Designing a minibinder against a bacterial FAD-binding domain

An arginine sits on a strand of our target, its positive charge flanked in sequence by an asparagine and a glutamate. The target is a bacterial FAD-binding FR-type domain-containing protein, and the binder is a 92-residue miniprotein.

Target sequence: MFYKVLNIRNLSTSTYILRLERKDLSFKPGQCFNLGVKGSGINREYSIYSGVDDPYLEFLIKDVIGGSVSPALRKVNPGEEIDLHGPYGSFIINPDKIKNTLYTFIATGTGIAPFHSFVRAYPNLDYRIINGIRTIKEQYDYDDYDLTRLTTCITREETSESFKGRVTDYIQQNHIDSTHVYFLCGNQGMIQKSYDLLRIKGVSGDHIFTEAFF

Starting binder: GLIVLDLPVPPGFFDKIADEIEELLKKIKKILDDDDDDDDDDKYKIKAKEVEDEDGEYRLKIKVKSKFSNEALDEVEKELAELIEKIKKKQQ

The predicted pose of the binder on its target:
Amino acid sequence: MFYKVLNIRNLSTSTYILRLERKDLSFKPGQCFNLGVKGSGINREYSIYSGVDDPYLEFLIKDVIGGSVSPALRKVNPGEEIDLHGPYGSFIINPDKIKNTLYTFIATGTGIAPFHSFVRAYPNLDYRIINGIRTIKEQYDYDDYDLTRLTTCITREETSESFKGRVTDYIQQNHIDSTHVYFLCGNQGMIQKSYDLLRIKGVSGDHIFTEAFF
Amino acid sequence: GLIVLDLPVPPGFFDKIADEIEELLKKIKKILDDDDDDDDDDKYKIKAKEVEDEDGEYRLKIKVKSKFSNEALDEVEKELAELIEKIKKKQQ
């Protein structure tokens, strides 16, 4: 159905946050919606960035050069409507198990979006995040996380508080707690290699959940 | 990921553009097959249909779901956008 744009927050030339009115829409953190400009006839899938109690919906969107959906969504003015369908997906946490579960979230690019939604929705979540970025500019909304739980892997810069390399390099070179439940979200190469590394390091396959991102 | 084309069309329009839709579906399949890794287990789905909504308006729907590649879906998006432009030109 149709939802009003409240705001577009530009994070970089390639990435923005789309904020929509919430209405009475229900979703579970980790789910997706299909979004498109009203009347365009085309829409694409994006993971929810906001928490379940936020009075708005947010989506972290990569602006694809030469695309039709993500560039058009970026140009919608506040007060104009977009076409929204969903929610979809099963990349979710079981709330009944939060008290007794340790989580590690592994992300690249816009794959951080569902984990932002998890952290906002579940204040008692016992989590760690391993986030892969190219430069420090891609450390979006880092104050929304418990920074003692956040490991940043940076490929194009070196800082005193980050790991120089990819998330897969980090997993290979460091201790991994095999008792955690793992959620992987990002580019397919990271997901495939991280999955294989986690399995080698003793993580059970039924403790690893994956979602490839757009 | 999921891409959906959903446009209002006149009744019977699907039959008038059936060849163009079939050619488009072949292009989409080629894009998605060329992105294939080493596993052929239902890595994508493509559906195209004409439906009548609750108001009696006919709609063309094309759904493309892929398990893996955003880059392939970006190419599929371009093909779908081109079809949309062709359809809008034919609807006077």

Every structure here is a prediction, and every effect on binding is a computed judgment of the modelled interface, not a measurement.

That arginine is the target's R44. At the start, binder D74 and E77, on the second helix, form salt bridges with it, while the binder's first strand pairs with the target's backbone at G41, N43 and E45. Each variant is made from the running best and compared with it.

We begin with G1->S at the tip of the binder's first strand, where glycine grazes target E45. The change is expected to hurt. Serine makes the same faint contact, so the contacts offer no explanation, and the glycine stays.

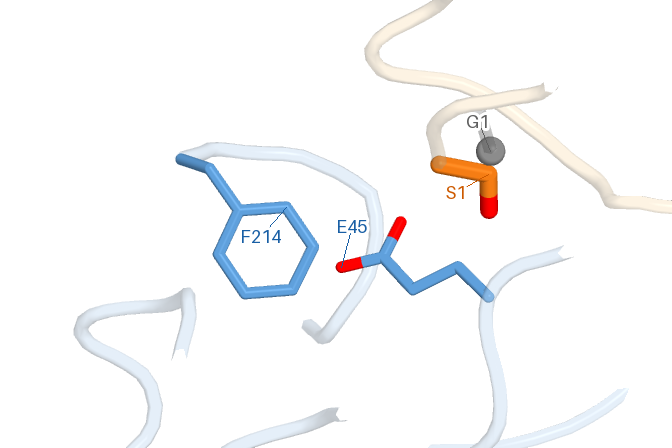
Binder G1->S near target E45 and F214, with the old side chain gray, the new one orange and target residues blue. These views use one predicted model apiece and draw its polar contacts as dashes; the text goes by what most predictions agree on, which may be fewer bonds.

The next variant combines K65->R, E77->Q and K88->E. Binder K65 brushes target E45, and K88 brushes target G39 and S40. E77 bridges to target R44 and hydrogen-bonds to S68 and V69. The modelled interface deteriorates sharply. Q77 makes hydrogen bonds along target S68 to S70, but the salt bridge is gone, and binder L2 loses its contact with target N34. R65 still only brushes the target, and E88 has no steady contact. The lost charge is a plausible cause, though it is not tested alone.

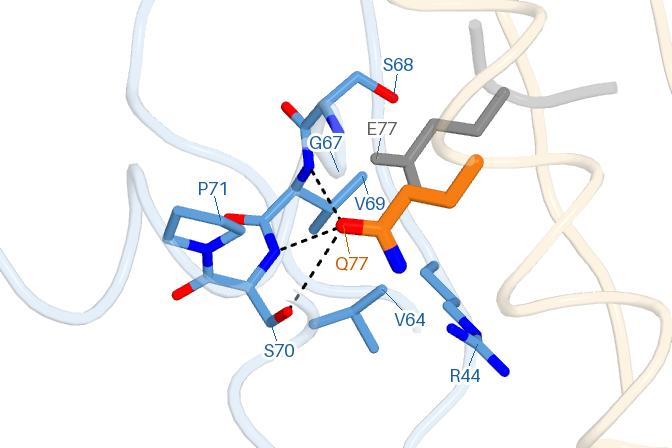
Binder E77->Q with target R44, V64 and G67 through P71.

With G1->L, a bulky side chain replaces the glycine that skims target E45. This variant scores far below the running best, and the model cannot place it with confidence. Both serine and leucine fare worse than glycine, so this tip may need flexibility or have little room.

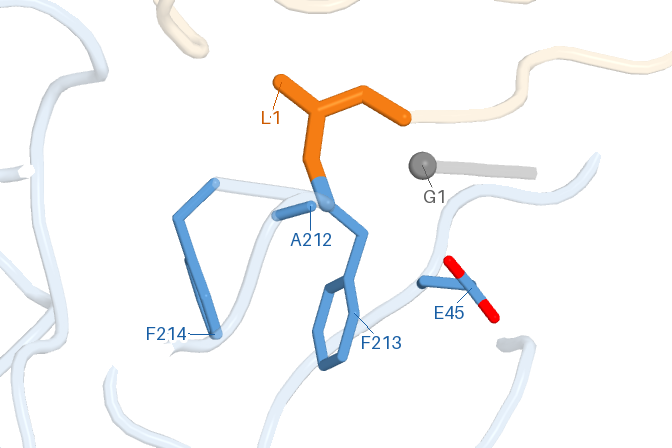
Binder G1->L near target E45, A212, F213 and F214.

Further along the strand comes V4->N, where valine pairs through its backbone with target N43. The change is predicted to weaken binding. Asparagine keeps the pairing and adds a hydrogen bond to N43, but binder L2 loses one to target E45, and binder E77 loses one to target S68. Valine favors strands more than asparagine does, which may matter more than the added bond.

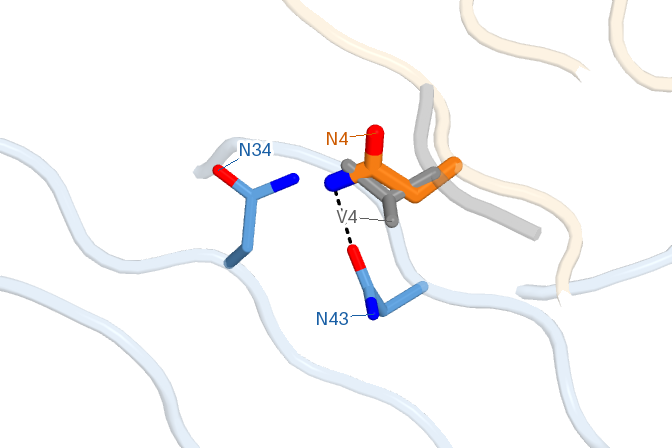
Binder V4->N with target N34 and N43.

Now consider L73->Y, E77->A and L80->F, all on the second helix. Binder L73 lightly touches target R44, E77 pairs with its charge, and L80 rests against target I42. The combination is predicted to be severely damaging. No reliable pose emerges, leaving no contacts to inspect. Removing the acid is again a suspect, but so is the bulk of the rings.

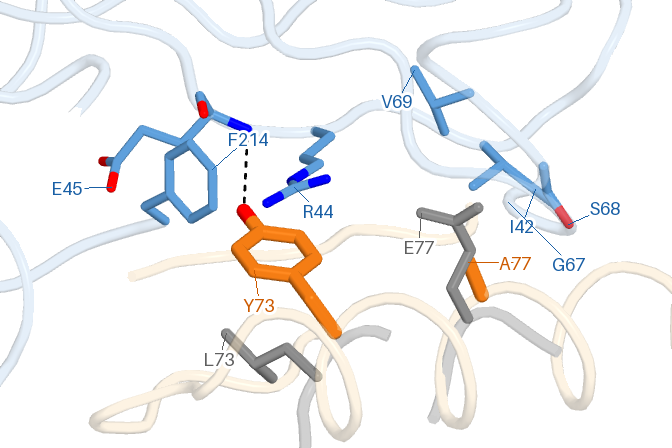
Binder E77->A and L73->Y with target I42, R44, E45, G67 to V69 and F214.

The change L73->F comes alone, replacing the leucine at the fringe of target R44. It scores below the running best. The ring also scarcely reaches R44. Binder S69 gains contact with target F214, while binder E77 loses a hydrogen bond to target S68, so the ring may disturb its neighbors in this setting.

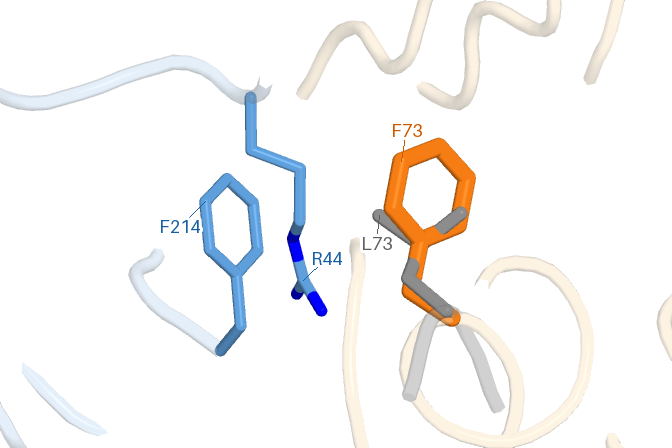
Binder L73->F near target R44 and F214.

Back on the first strand is L2->F. Leucine lies against target N34 and E45 and hydrogen-bonds to both through its backbone. The change is expected to hurt a great deal. Phenylalanine reaches target Y88 and keeps the backbone pairing with E45, but the other hydrogen bonds to N34 and E45 disappear. The ring probably keeps the strand from seating as before.

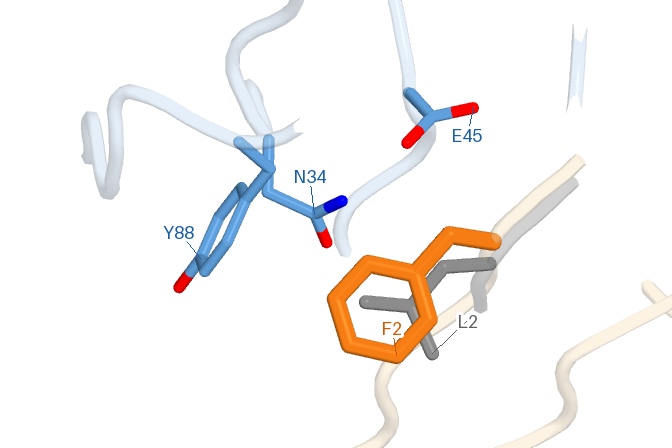
Binder L2->F with target N34, E45 and Y88.

In a binder loop, N70->F replaces an asparagine that leans on target F214. This is predicted to be tolerated, with no clear gain. The pose shifts, and F70 gives up F214 while its backbone hydrogen-bonds to target R44. Gains and losses elsewhere seem to cancel, and asparagine is retained.

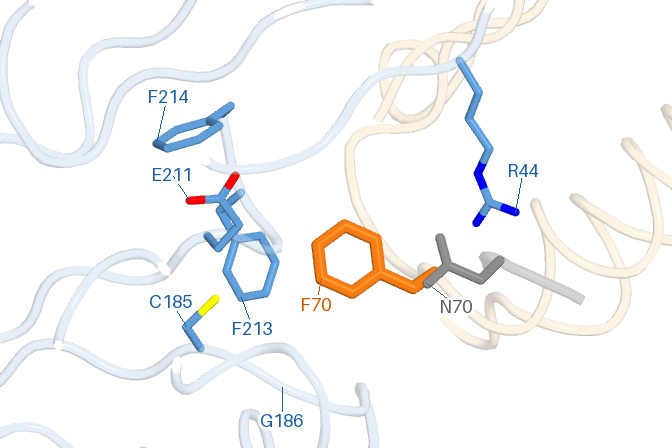
Binder N70->F with target R44, C185, G186, E211, F213 and F214.

Another variant joins I3->L, D41->G and I84->V. Binder I3 lies against target I42 and R44, binder I84 covers target G41 and I42, and binder D41 makes no lasting contact. The predicted binding weakens greatly. L3 loses target I42, as does binder L80, and V84 no longer reaches target G41. A thinner hydrophobic cover around I42 is a likely reason, though no single change can take the blame.

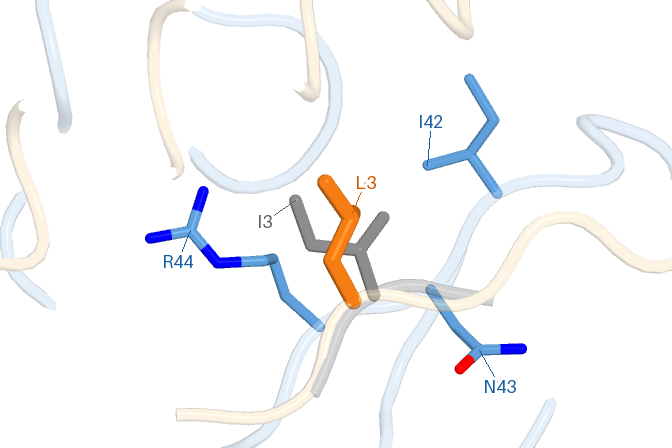
Binder I3->L with target I42, N43 and R44.

On the third strand we have R59->W and K65->R. Binder R59 has no steady target contact, and K65 just reaches target E45. Together they are predicted to be advantageous, and this variant becomes the running best. R65 now forms a salt bridge with E45, although binder L2 loses a hydrogen bond there, and W59 stays off the interface. The charge pair is an appealing explanation, but the changes arrive together, and R65 did not form this bridge in its earlier combination.

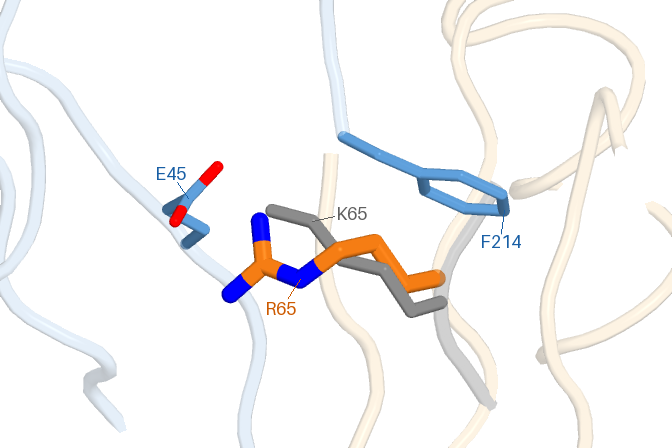
Binder K65->R with target E45 and F214.

Next is S69->E, at a binder loop serine with no lasting hold on the target. The modelled interface improves, and the change is carried forward. E69 forms a salt bridge with target R44, and binder F68 regains its contact with target Q188. The new acid also sits near the like charge of target E45, but attraction to the arginine apparently outweighs that repulsion.

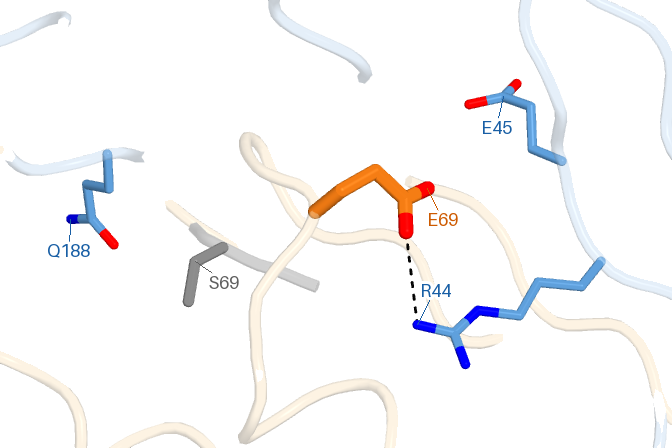
Binder S69->E with target R44, E45 and Q188.

On the second helix, K78->R replaces a lysine resting on target G66. The variant scores level with the running best, which stays as it is. Arginine only skims target I65 and G66. Neither side chain has a charged partner here, which may explain the indifference.

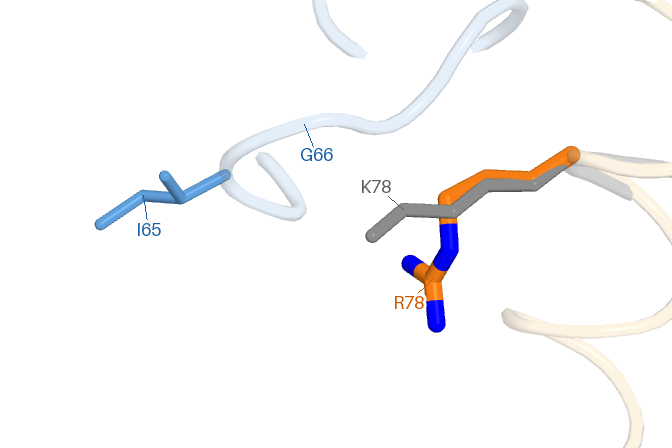
Binder K78->R beside target I65 and G66.

Take V4->K, L5->D and E77->K together. Binder V4 pairs with target N43, L5 grazes target G41, and E77 engages target R44, S68 and V69. They are predicted to weaken binding drastically, and the model finds no convincing placement. Lysine at 77 would put a positive charge beside R44, and charged residues could also unsettle the first strand. These effects cannot be separated.

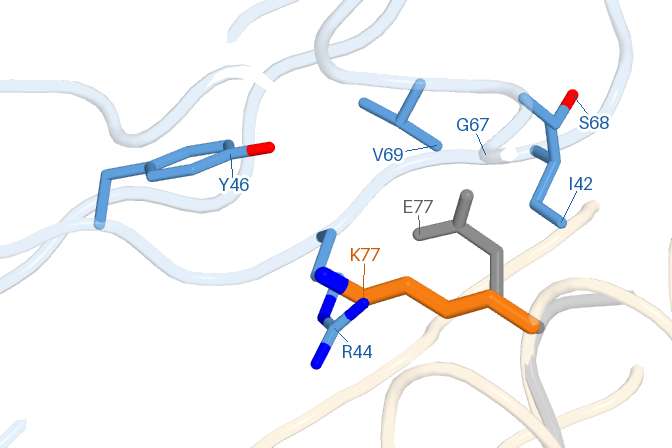
Binder E77->K, laid onto the earlier design's pose, with target I42, R44, Y46 and G67 to V69.

We turn to E52->K, L73->F and K78->R. Binder E52, on the second strand, has no steady target contact, L73 brushes target R44, and K78 lies against target G66. This set is expected to help, and all three changes enter the running best. K52 makes no steady contact, F73 still brushes R44, and R78 only grazes G66, so the contacts do not explain the gain. Alone, F73 scored lower in an earlier background and R78 was neutral. K52 is never tried alone, so the credit belongs to the combination.

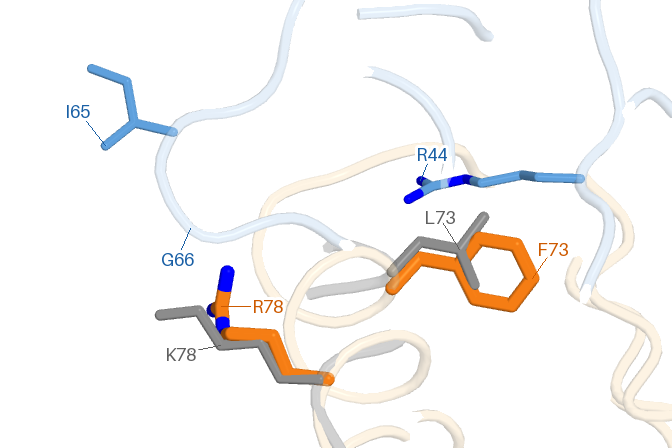
Binder K78->R and L73->F with target R44, I65 and G66.

The following variant carries I3->L, K45->E and F68->N. Binder I3 touches target I42 and R44, binder K45 has no regular partner on the target, and binder F68 sits against target Q188. It scores below the running best. L3 again loses I42, N68 scarcely reaches Q188, and the new glutamate makes no steady contact. Binder F73 settles against target R44, but this apparently does not make up for the lost packing.

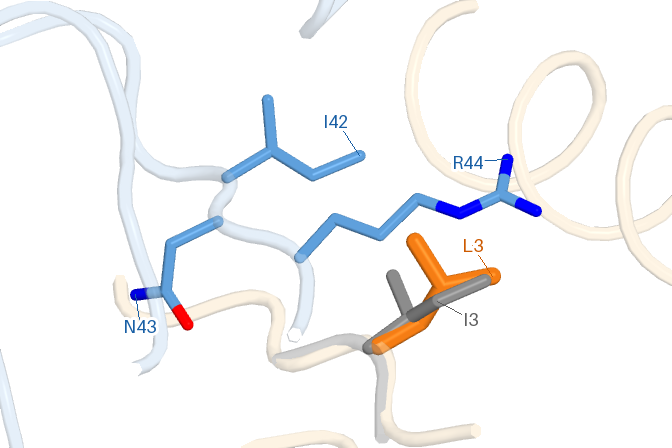
Binder I3->L beside target I42, N43 and R44.

Then come L2->R and F68->N, replacing the leucine against target N34 and E45 and the ring against target Q188. The pair is predicted to be highly damaging. R2 keeps the leucine's contacts and reaches target Y88, while N68 loses its hold. The salt bridges from binder R65 to target E45 and from binder E69 to target R44 both vanish. Either change could be responsible, perhaps by displacing the binder's loop and the adjoining strand.

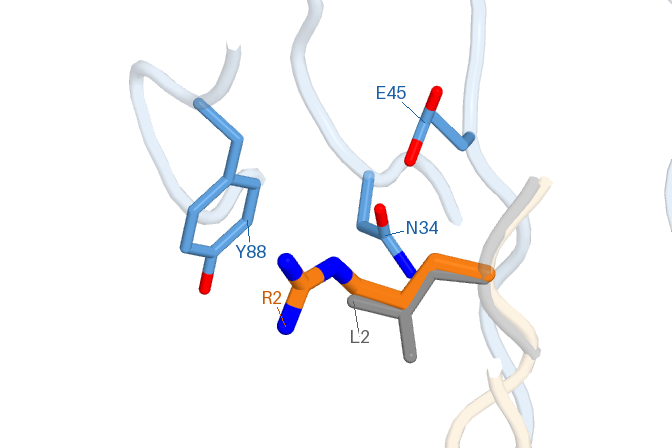
Binder L2->R with target N34, E45 and Y88.

The best design overall carries E52->K, R59->W, K65->R, S69->E, L73->F and K78->R. It scores far above the start, and its interface is predicted with confidence.

Final binder: GLIVLDLPVPPGFFDKIADEIEELLKKIKKILDDDDDDDDDDKYKIKAKEVKDEDGEYWLKIKVRSKFENEAFDEVERELAELIEKIKKKQQ

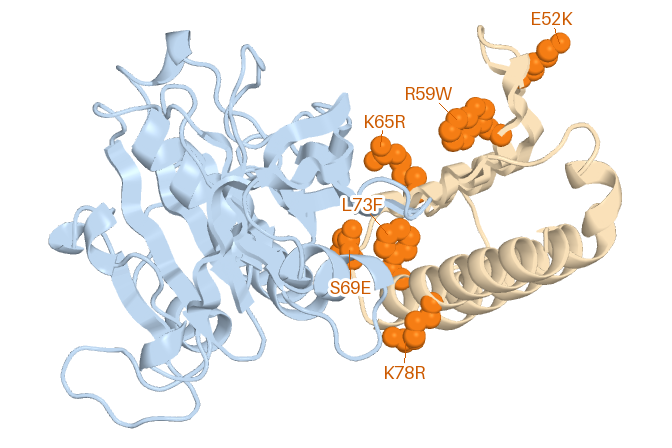
The final complex, with the target pale blue, the binder pale orange and side chains that differ from the start as orange spheres.

So what does this target want? The predictions favor acids around its R44, supplied by binder E69, D74 and E77, with E77 also hydrogen-bonding to the backbone of target S68 and V69. They favor a binder strand paired along target G41, N43 and E45, beginning with glycine and carrying leucine at 2 and valine at 4. Binder I3 and I84 give target I42 a hydrophobic cover, R65 answers the charge of target E45, and F68 rests on target Q188.

The predictions disfavor larger side chains at binder positions 1 and 2, even those that reach target Y88, and asparagine at 4. They also argue against replacing E77, I3 or F68, although that evidence comes only from combined changes. Binder positions 70 and 78 appear more forgiving, while the value of a ring at 73 seems to depend on the rest of the design.